# Tuning a minibinder against a bacterial DUF2958 protein

The starting design is a helical minibinder of 70 residues, and its target is a bacterial DUF2958 domain-containing protein, or possibly one domain of it. Every structure and outcome here is a computed prediction, plausible but untested by experiment.

Target sequence: MKMMTKELVSAFAKQGDTDGKGEEKTQVLAHFFTGSWDWWATEYDPKDRVFFGLVKGFEVELGSFSLDELEQNSCNVKPFGGVERDLYWQPKSLAEVRRSINGNGR

Starting binder: SWREMIENFSPQFVAALFTAYVEGALRAGDLDIMRELYGAAERILERFPDDPIAPHIRELREQLREALNQ

Co-folded model of the target and the binder:
């Protein structure tokens, strides 16, 4: 599976910098996961090959993460514990993602 | 190998993959893999002693220790 596609590069370029948009209007364009860890990407810098988004690991926090690291640790290379791209991901707002992490929280 | 992983990847990705391996080893009851992961935890903590992942790696190490003493 590919961790990045031409379609995704175009979608990230179209959204651009999300600073100042607010989380209800910021779209999560890709979702990556392994085990209990999730990466929800809202921005991508093609020069540095770095995403920005929400990371759920030991904590839930915004941060940067590397496409090169996702590719080098993907299920294509690691038969166990490899990172997968959610192939059924439907774009939704960052606010919606945070609500889903909190479960059925009001 | 864990040594190569720890040396070549960010603490974030090292922690993510280590967590997945620990969860899998505990579920499978694989004592040899648990012992290997205990050693890997020690190396992670040597490499990233002050990183925010360190308290969580210590917790995973304790889970491995408890399971190995069953």
């Amino acid at each position: 599976m590919k961790m990045m596609t031409k379609e995704l590069v175009s979608a990230f370029a179209k959204q651009g910098d999300t600073d100042g948009k607010g989380e209800e209007k910021t779209q999560v364009l890709a979702h990556f996961f392994t085990g209990s860890w999730d990466w929800w990407a809202t921005e991508y810098d093609p020069k540095d090959r770095v995403f920005f988004g929400l990371v759920k690991g030991f904590e839930v926090e915004l941060g940067s993460f590397s496409l090169d690291e996702l590719e080098q640790n993907s299920c294509n290379v690691k038969p166990f514990g490899g990172v997968e791209r959610d192939l059924y991901w439907q774009p939704k707002s960052l606010a919606e993602v945070r609500r889903s992490i909190n479960g059925n929280g009001r | 190998s864990w040594r190569e992983m720890i040396e070549n990847f960010s603490p974030q990705f090292v922690a993510a993959l280590f967590t997945a391996y620990v969860e899998g080893a505990l579920r499978a009851g694989d004592l040899d893999i648990m012992r290997e992961l205990y050693g890997a935890a020690e190396r992670i903590l040597e490499r990233f002693p002050d990183d925010p992942i360190a308290p969580h790696i210590r917790e995973l190490r304790e889970q491995l220790r408890e399971a190995l003493n069953q």

Helix 2 of the binder makes most of the contact, lying across the target's W37 and W39 and reaching its loop around F80. The binder loop just before it meets a target helix carrying E69, Q72 and N73, while binder helix 4 rests on the target's F58. Each round mutates the best design so far, the incumbent, and is judged against it.

1. Binder A16 sits on target W37 and W39, and binder L17 on target N73 and K78. Do A16->V and L17->F make the binder bind better? No, predicted binding is worse. The variant finds no reliable pose. Both side chains grow, so crowding is plausible, but the pair cannot tell us which is responsible.

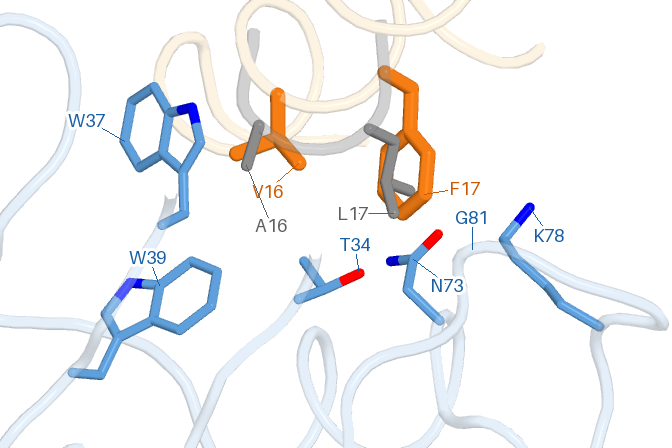
L17->F and A16->V near target W37, W39, N73 and K78, with old side chains in gray, new ones in orange and target residues in blue. Each close-up shows one of several predicted models, with close polar atoms joined by dashes; the description keeps to bonds found in a majority of the models.

2. Binder S10 hydrogen-bonds to target E69 through its backbone and side chain, and binder I53 touches target F58. Would S10->K with I53->L be a stronger or a weaker candidate? Weaker, the prediction suggests. L53 still meets F58, while K10 keeps the backbone bond but loses the side-chain one. An opposite charge may be a poor substitute for a well-placed hydroxyl, though I53->L could also contribute.

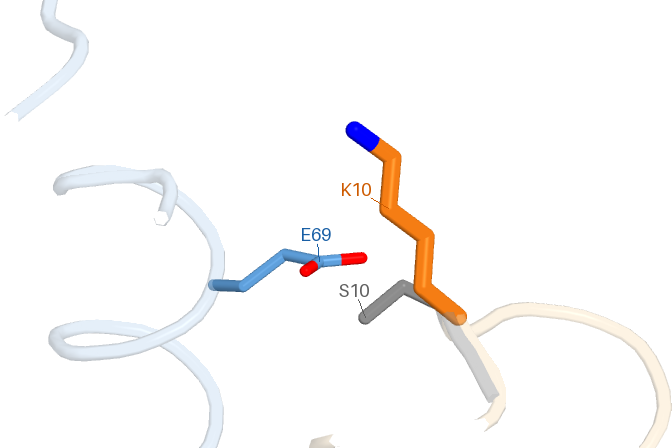
S10->K beside target E69.

3. Binder F9, in the loop, lies against target E69, Q72 and N73. With F9->S, does the binder become less sticky? No, it is predicted to be far stickier, and this becomes the incumbent. S9 hydrogen-bonds to Q72, and so does the backbone of binder N8. This polar patch seems to suit a small hydrogen-bonding residue better than a greasy ring.

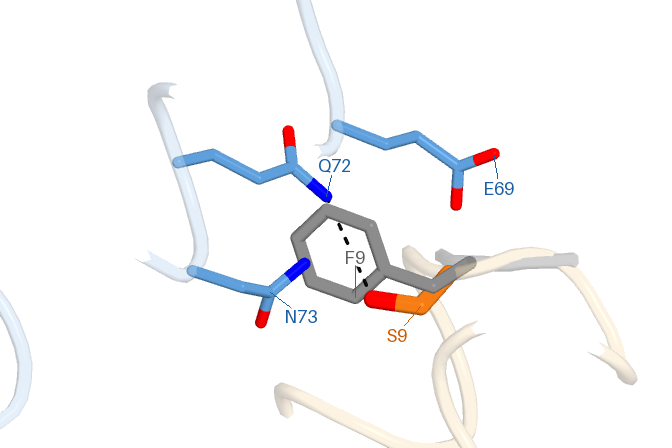
F9->S with target E69, Q72 and N73.

4. Binder L17 now rests on target N73, and binder H56, in helix 4, on target F58. Do L17->A and H56->N improve binding? No, computed binding falls sharply. N56 still touches F58, but A17 only grazes target G81. The bonds to Q72 vanish, and binder F13 trades target F65 for N73. Shrinking residue 17 may let the helix shift, although neither mutation is tested alone.

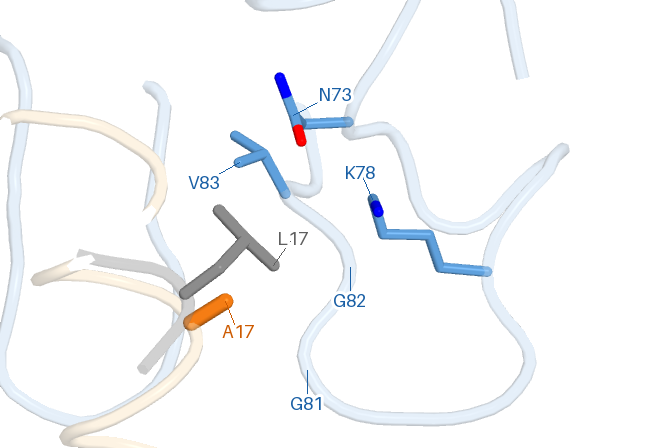
L17->A among target N73, K78 and G81.

5. Binder S10 is still hydrogen-bonded to target E69. Is S10->F a stronger or a weaker candidate? Much weaker, by prediction, and no convincing pose emerges. Phenylalanine has no hydroxyl to offer the carboxylate, and its ring may be too large for this spot.

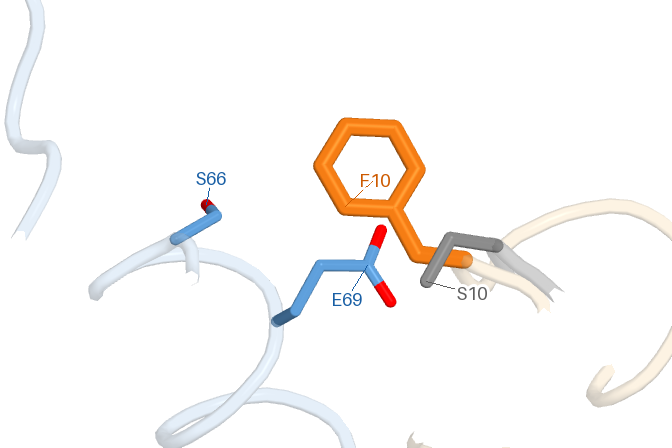
S10->F near target S66 and E69.

6. Binder L17 touches target N73, with target K78 nearby. Does L17->E leave the binder less sticky? Yes, far less in the model. E17 forms a salt bridge with K78, yet the Q72 bonds and the contact between binder F13 and target F65 disappear. The ion pair apparently cannot repay the loss of leucine's nonpolar packing.

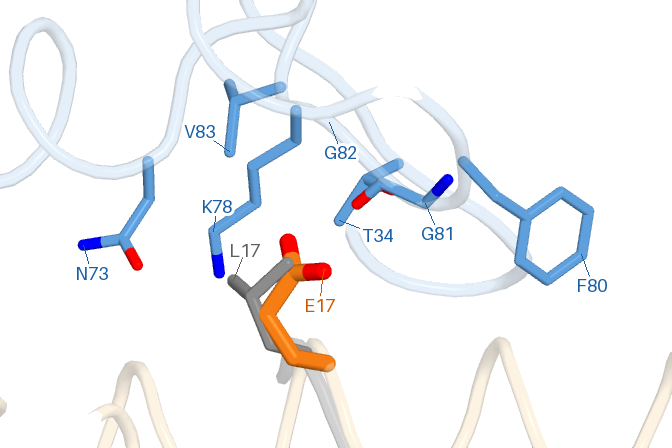
L17->E with target N73, K78 and F80.

7. Binder L17 leans on target N73, while binder I57, in helix 4, has no lasting target contact. Do L17->K and I57->T help binding? No, predicted binding drops steeply, and the pose is uncertain. Lysine may be unwelcome near target K78, and threonine could weaken the binder's own packing, but there are no dependable contacts to decide between these ideas.

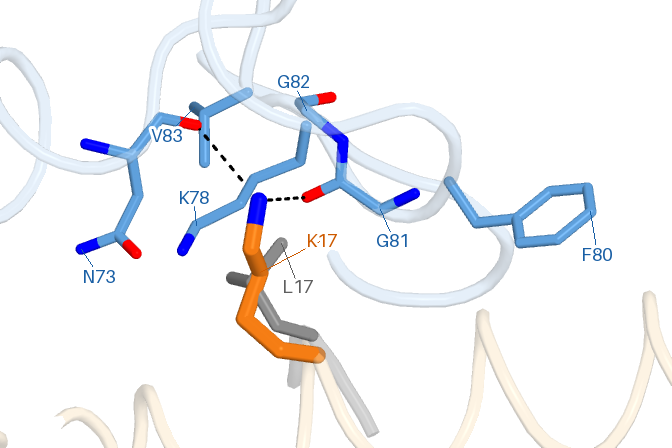
L17->K near target N73, K78 and G81.

8. In helix 2, binder A15 touches target W37 and F58, and binder Y21 lies on target F80. Would A15->G with Y21->K be stronger or weaker? Weaker, the model suggests. G15 hardly reaches either ring, and K21 swaps packing on F80 for a hydrogen bond to its backbone. Binder S9 also lets go of target Q72, and binder F13 of target F65. Both mutations give up nonpolar contact, and glycine may loosen the helix too.

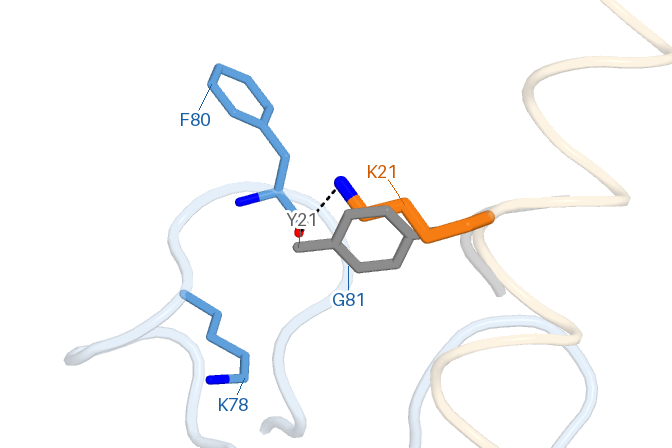
Y21->K beside target K78, F80 and G81.

9. Binder L17 remains against target N73. With L17->K alone, is the binder less sticky? Yes, it is expected to be much less so. K17 hydrogen-bonds to N73, but the Q72 bonds and the F65 contact on the target are lost again. Either charge at position 17 is costly, which suggests the site prefers a nonpolar side chain.

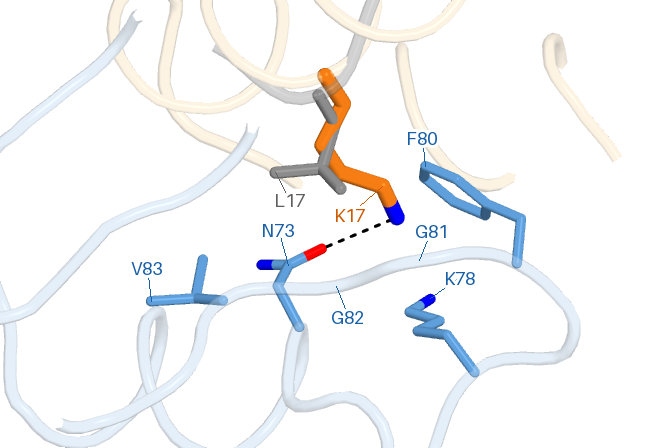
L17->K among target N73, K78 and V83.

10. Binder M5, in helix 1, brushes target N73 and K78, and binder S10 bonds to target E69. Do M5->N and S10->L give better binding? No, the prediction is far worse, with no trustworthy pose. Given round 5, losing serine is the natural suspect, though M5->N may share the blame.

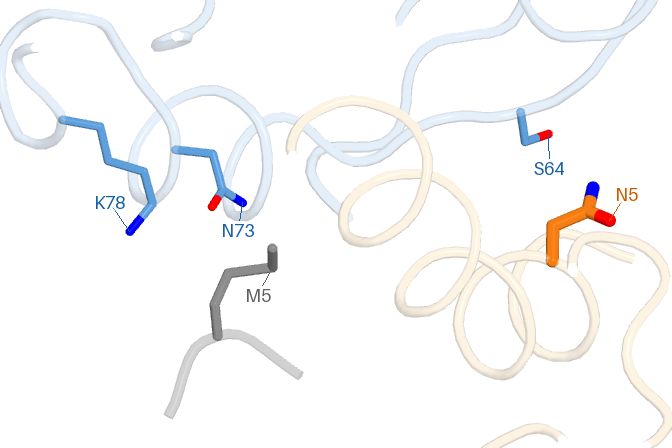
M5->N laid onto the earlier design's pose, with target S64, N73 and K78.

11. Binder A15 sits against target W37 and F58, and binder A20 skims target T34 and G35. Is A15->I with A20->S a stronger or a weaker candidate? Weaker, as modelled. Both new residues keep the same neighbors, and binder W2 and L37 pick up target F80. However, binder E23 loses its bond to target S36, and binder I53 leaves target F58. The bulkier isoleucine may tilt the binder, but its effect is not isolated.

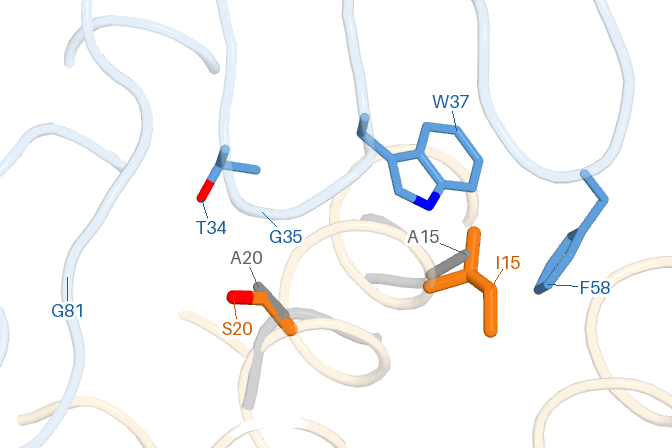
A15->I and A20->S with target T34, G35, W37 and F58.

12. Binder A16 nestles against target W37 and W39. Does A16->V by itself make the binder less sticky? Yes, predicted binding is far poorer. V16 touches the same tryptophans, but the Q72 bonds break and binder F13 again slips from target F65 to N73. There seems to be room for a methyl group here and little more, which also fits round 1.

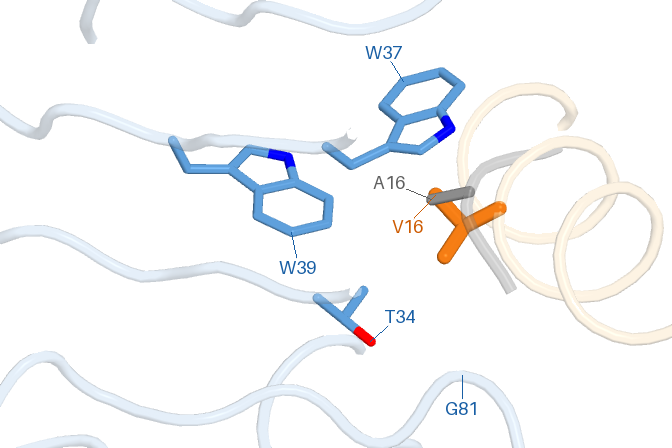
A16->V against target W37 and W39.

13. Binder L17 contacts target N73, and binder L60, in helix 4, only just reaches target F58. Do L17->I and L60->Q make it bind better? Yes, predicted binding goes up, and the pair joins the incumbent. I17 touches both N73 and target K78, while Q60 settles against F58. Isoleucine keeps leucine's size and greasiness in a shape that may fit better, though either mutation could supply the gain.

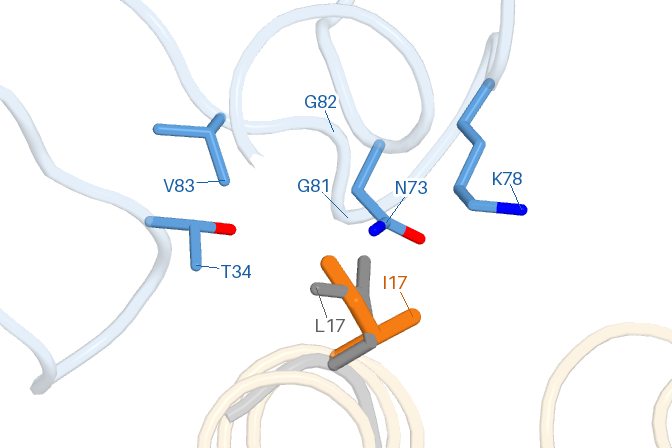
L17->I among target T34, N73, K78 and V83.

14. Binder A20 lightly touches target T34, G35, F80 and G81. Would A20->V be stronger or weaker? Neither: the two look about equivalent in the model, so alanine stays. V20 sits more firmly against T34, F80 and G81. The site seems to have room for valine, but the contacts do not explain why filling it brings no gain.

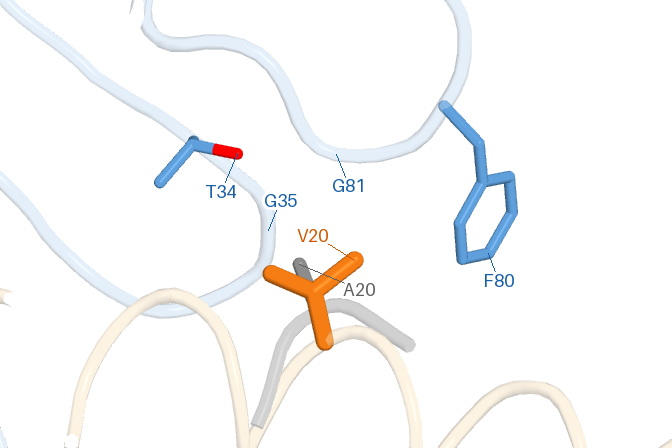
A20->V with target T34, G35, F80 and G81.

15. Binder I17 rests on target N73 and K78, and binder I53 on target F58. With I17->V and I53->F, does the binder become less sticky? Yes, according to the prediction. F53 adds contact with target W37, but V17 no longer reaches K78. Valine may be a little too short, or the new ring may crowd its neighbors.

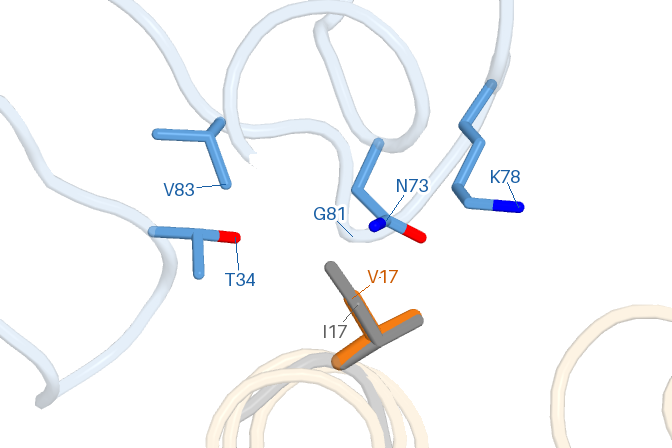
I17->V near target N73, K78 and V83.

16. Binder F13 lies among target W39, F65, E69 and L70, and binder I17 meets target N73 and K78. Do F13->W and I17->L improve binding? No, computed binding is far worse. W13 gains target V83 and a hydrogen bond to E69 but loses F65, while L17 loses K78. The larger ring probably fits this largely hydrophobic pocket poorly, though the return to leucine may contribute.

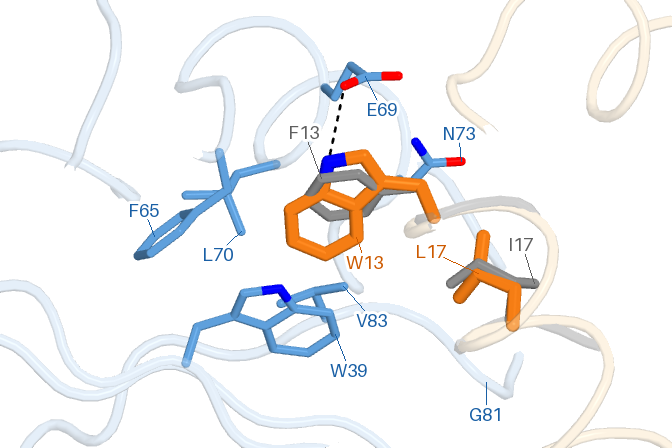
F13->W and I17->L with target W39, F65, E69, L70 and N73.

17. Binder A15 touches target W37 and F58, and binder H56 also meets F58. Is A15->L with H56->S a stronger or a weaker candidate? Much weaker, the model indicates, and it cannot place the binder with confidence. Leucine may overfill the space at 15 while serine removes packing at 56, but the two effects cannot be separated.

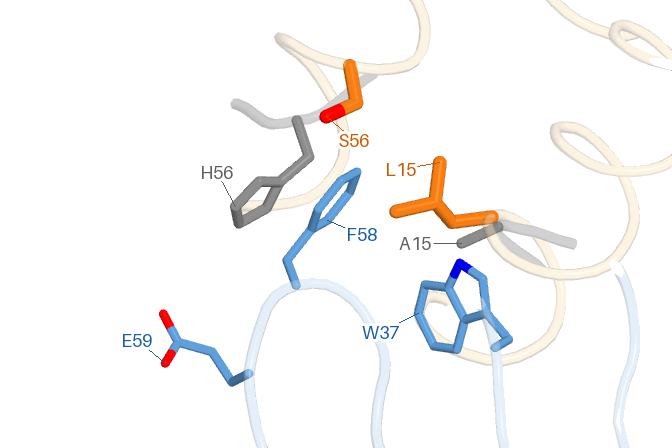
A15->L and H56->S near target W37, F58 and E59.

18. Binder Q12 touches target W37 and hydrogen-bonds to target W39, while binder Y21 rests on target F80 and bonds to its backbone. Do Q12->M and Y21->Q make the binder less sticky? No, it is predicted to be stickier, and both mutations are kept. M12 stays on W37 without the W39 bond. Q21 retains the F80 contacts and adds a bond to the backbone of target G81. Binder A20, A25 and I33 now pack against target T34, F80 and P79, respectively. The slimmer glutamine may let this loop come closer, and methionine suits a tryptophan surface, but the credit belongs to the pair.

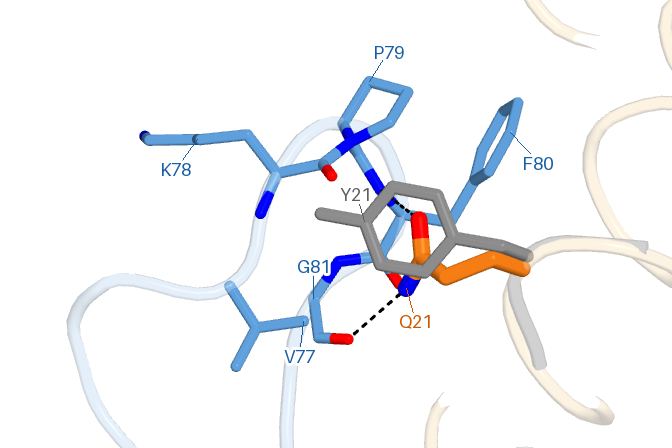
Y21->Q beside target P79, F80 and G81.

The round 18 design is the best overall, carrying F9->S, Q12->M, L17->I, Y21->Q and L60->Q. It is predicted to bind far better than the starting design, and its modelled interface is a confident one.

Final binder: SWREMIENSSPMFVAAIFTAQVEGALRAGDLDIMRELYGAAERILERFPDDPIAPHIREQREQLREALNQ

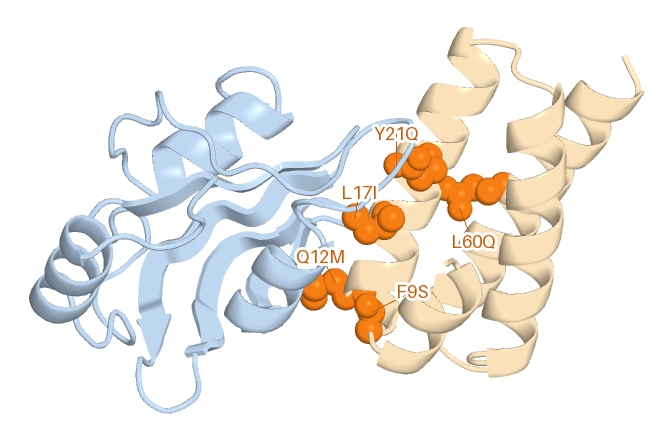
The whole final complex, with the target in pale blue, the binder in pale orange and side chains that differ from the start as orange spheres.

So what does this target want? At its E69 and Q72, the predictions favor small hydrogen-bonding residues, namely the binder's S9 and S10. Along binder helix 2, they favor F13 in the pocket by target W39, F65 and L70, alanines at 15 and 16 against the target's aromatic rings, and a medium-sized nonpolar residue at 17 beside target N73. Position 20 accepts alanine or valine.

Around that center, the favored binder sets M12 and T19 on target W37, bonds E23 to target S36 and Q21 to the backbone of the F80 loop, and gathers I53, H56 and Q60 around target F58. Several of these choices were tested only in pairs, and T19 and E23 were never varied.

The predictions argue most clearly against a large greasy residue at binder position 9 or 10, extra bulk at 16, and a charge at 17. Tryptophan at 13 and departures from alanine at 15 also look risky, on less direct evidence. A new salt bridge or hydrogen bond is expected to be a poor bargain if it unsettles the packing of F13 or the bonds to target Q72.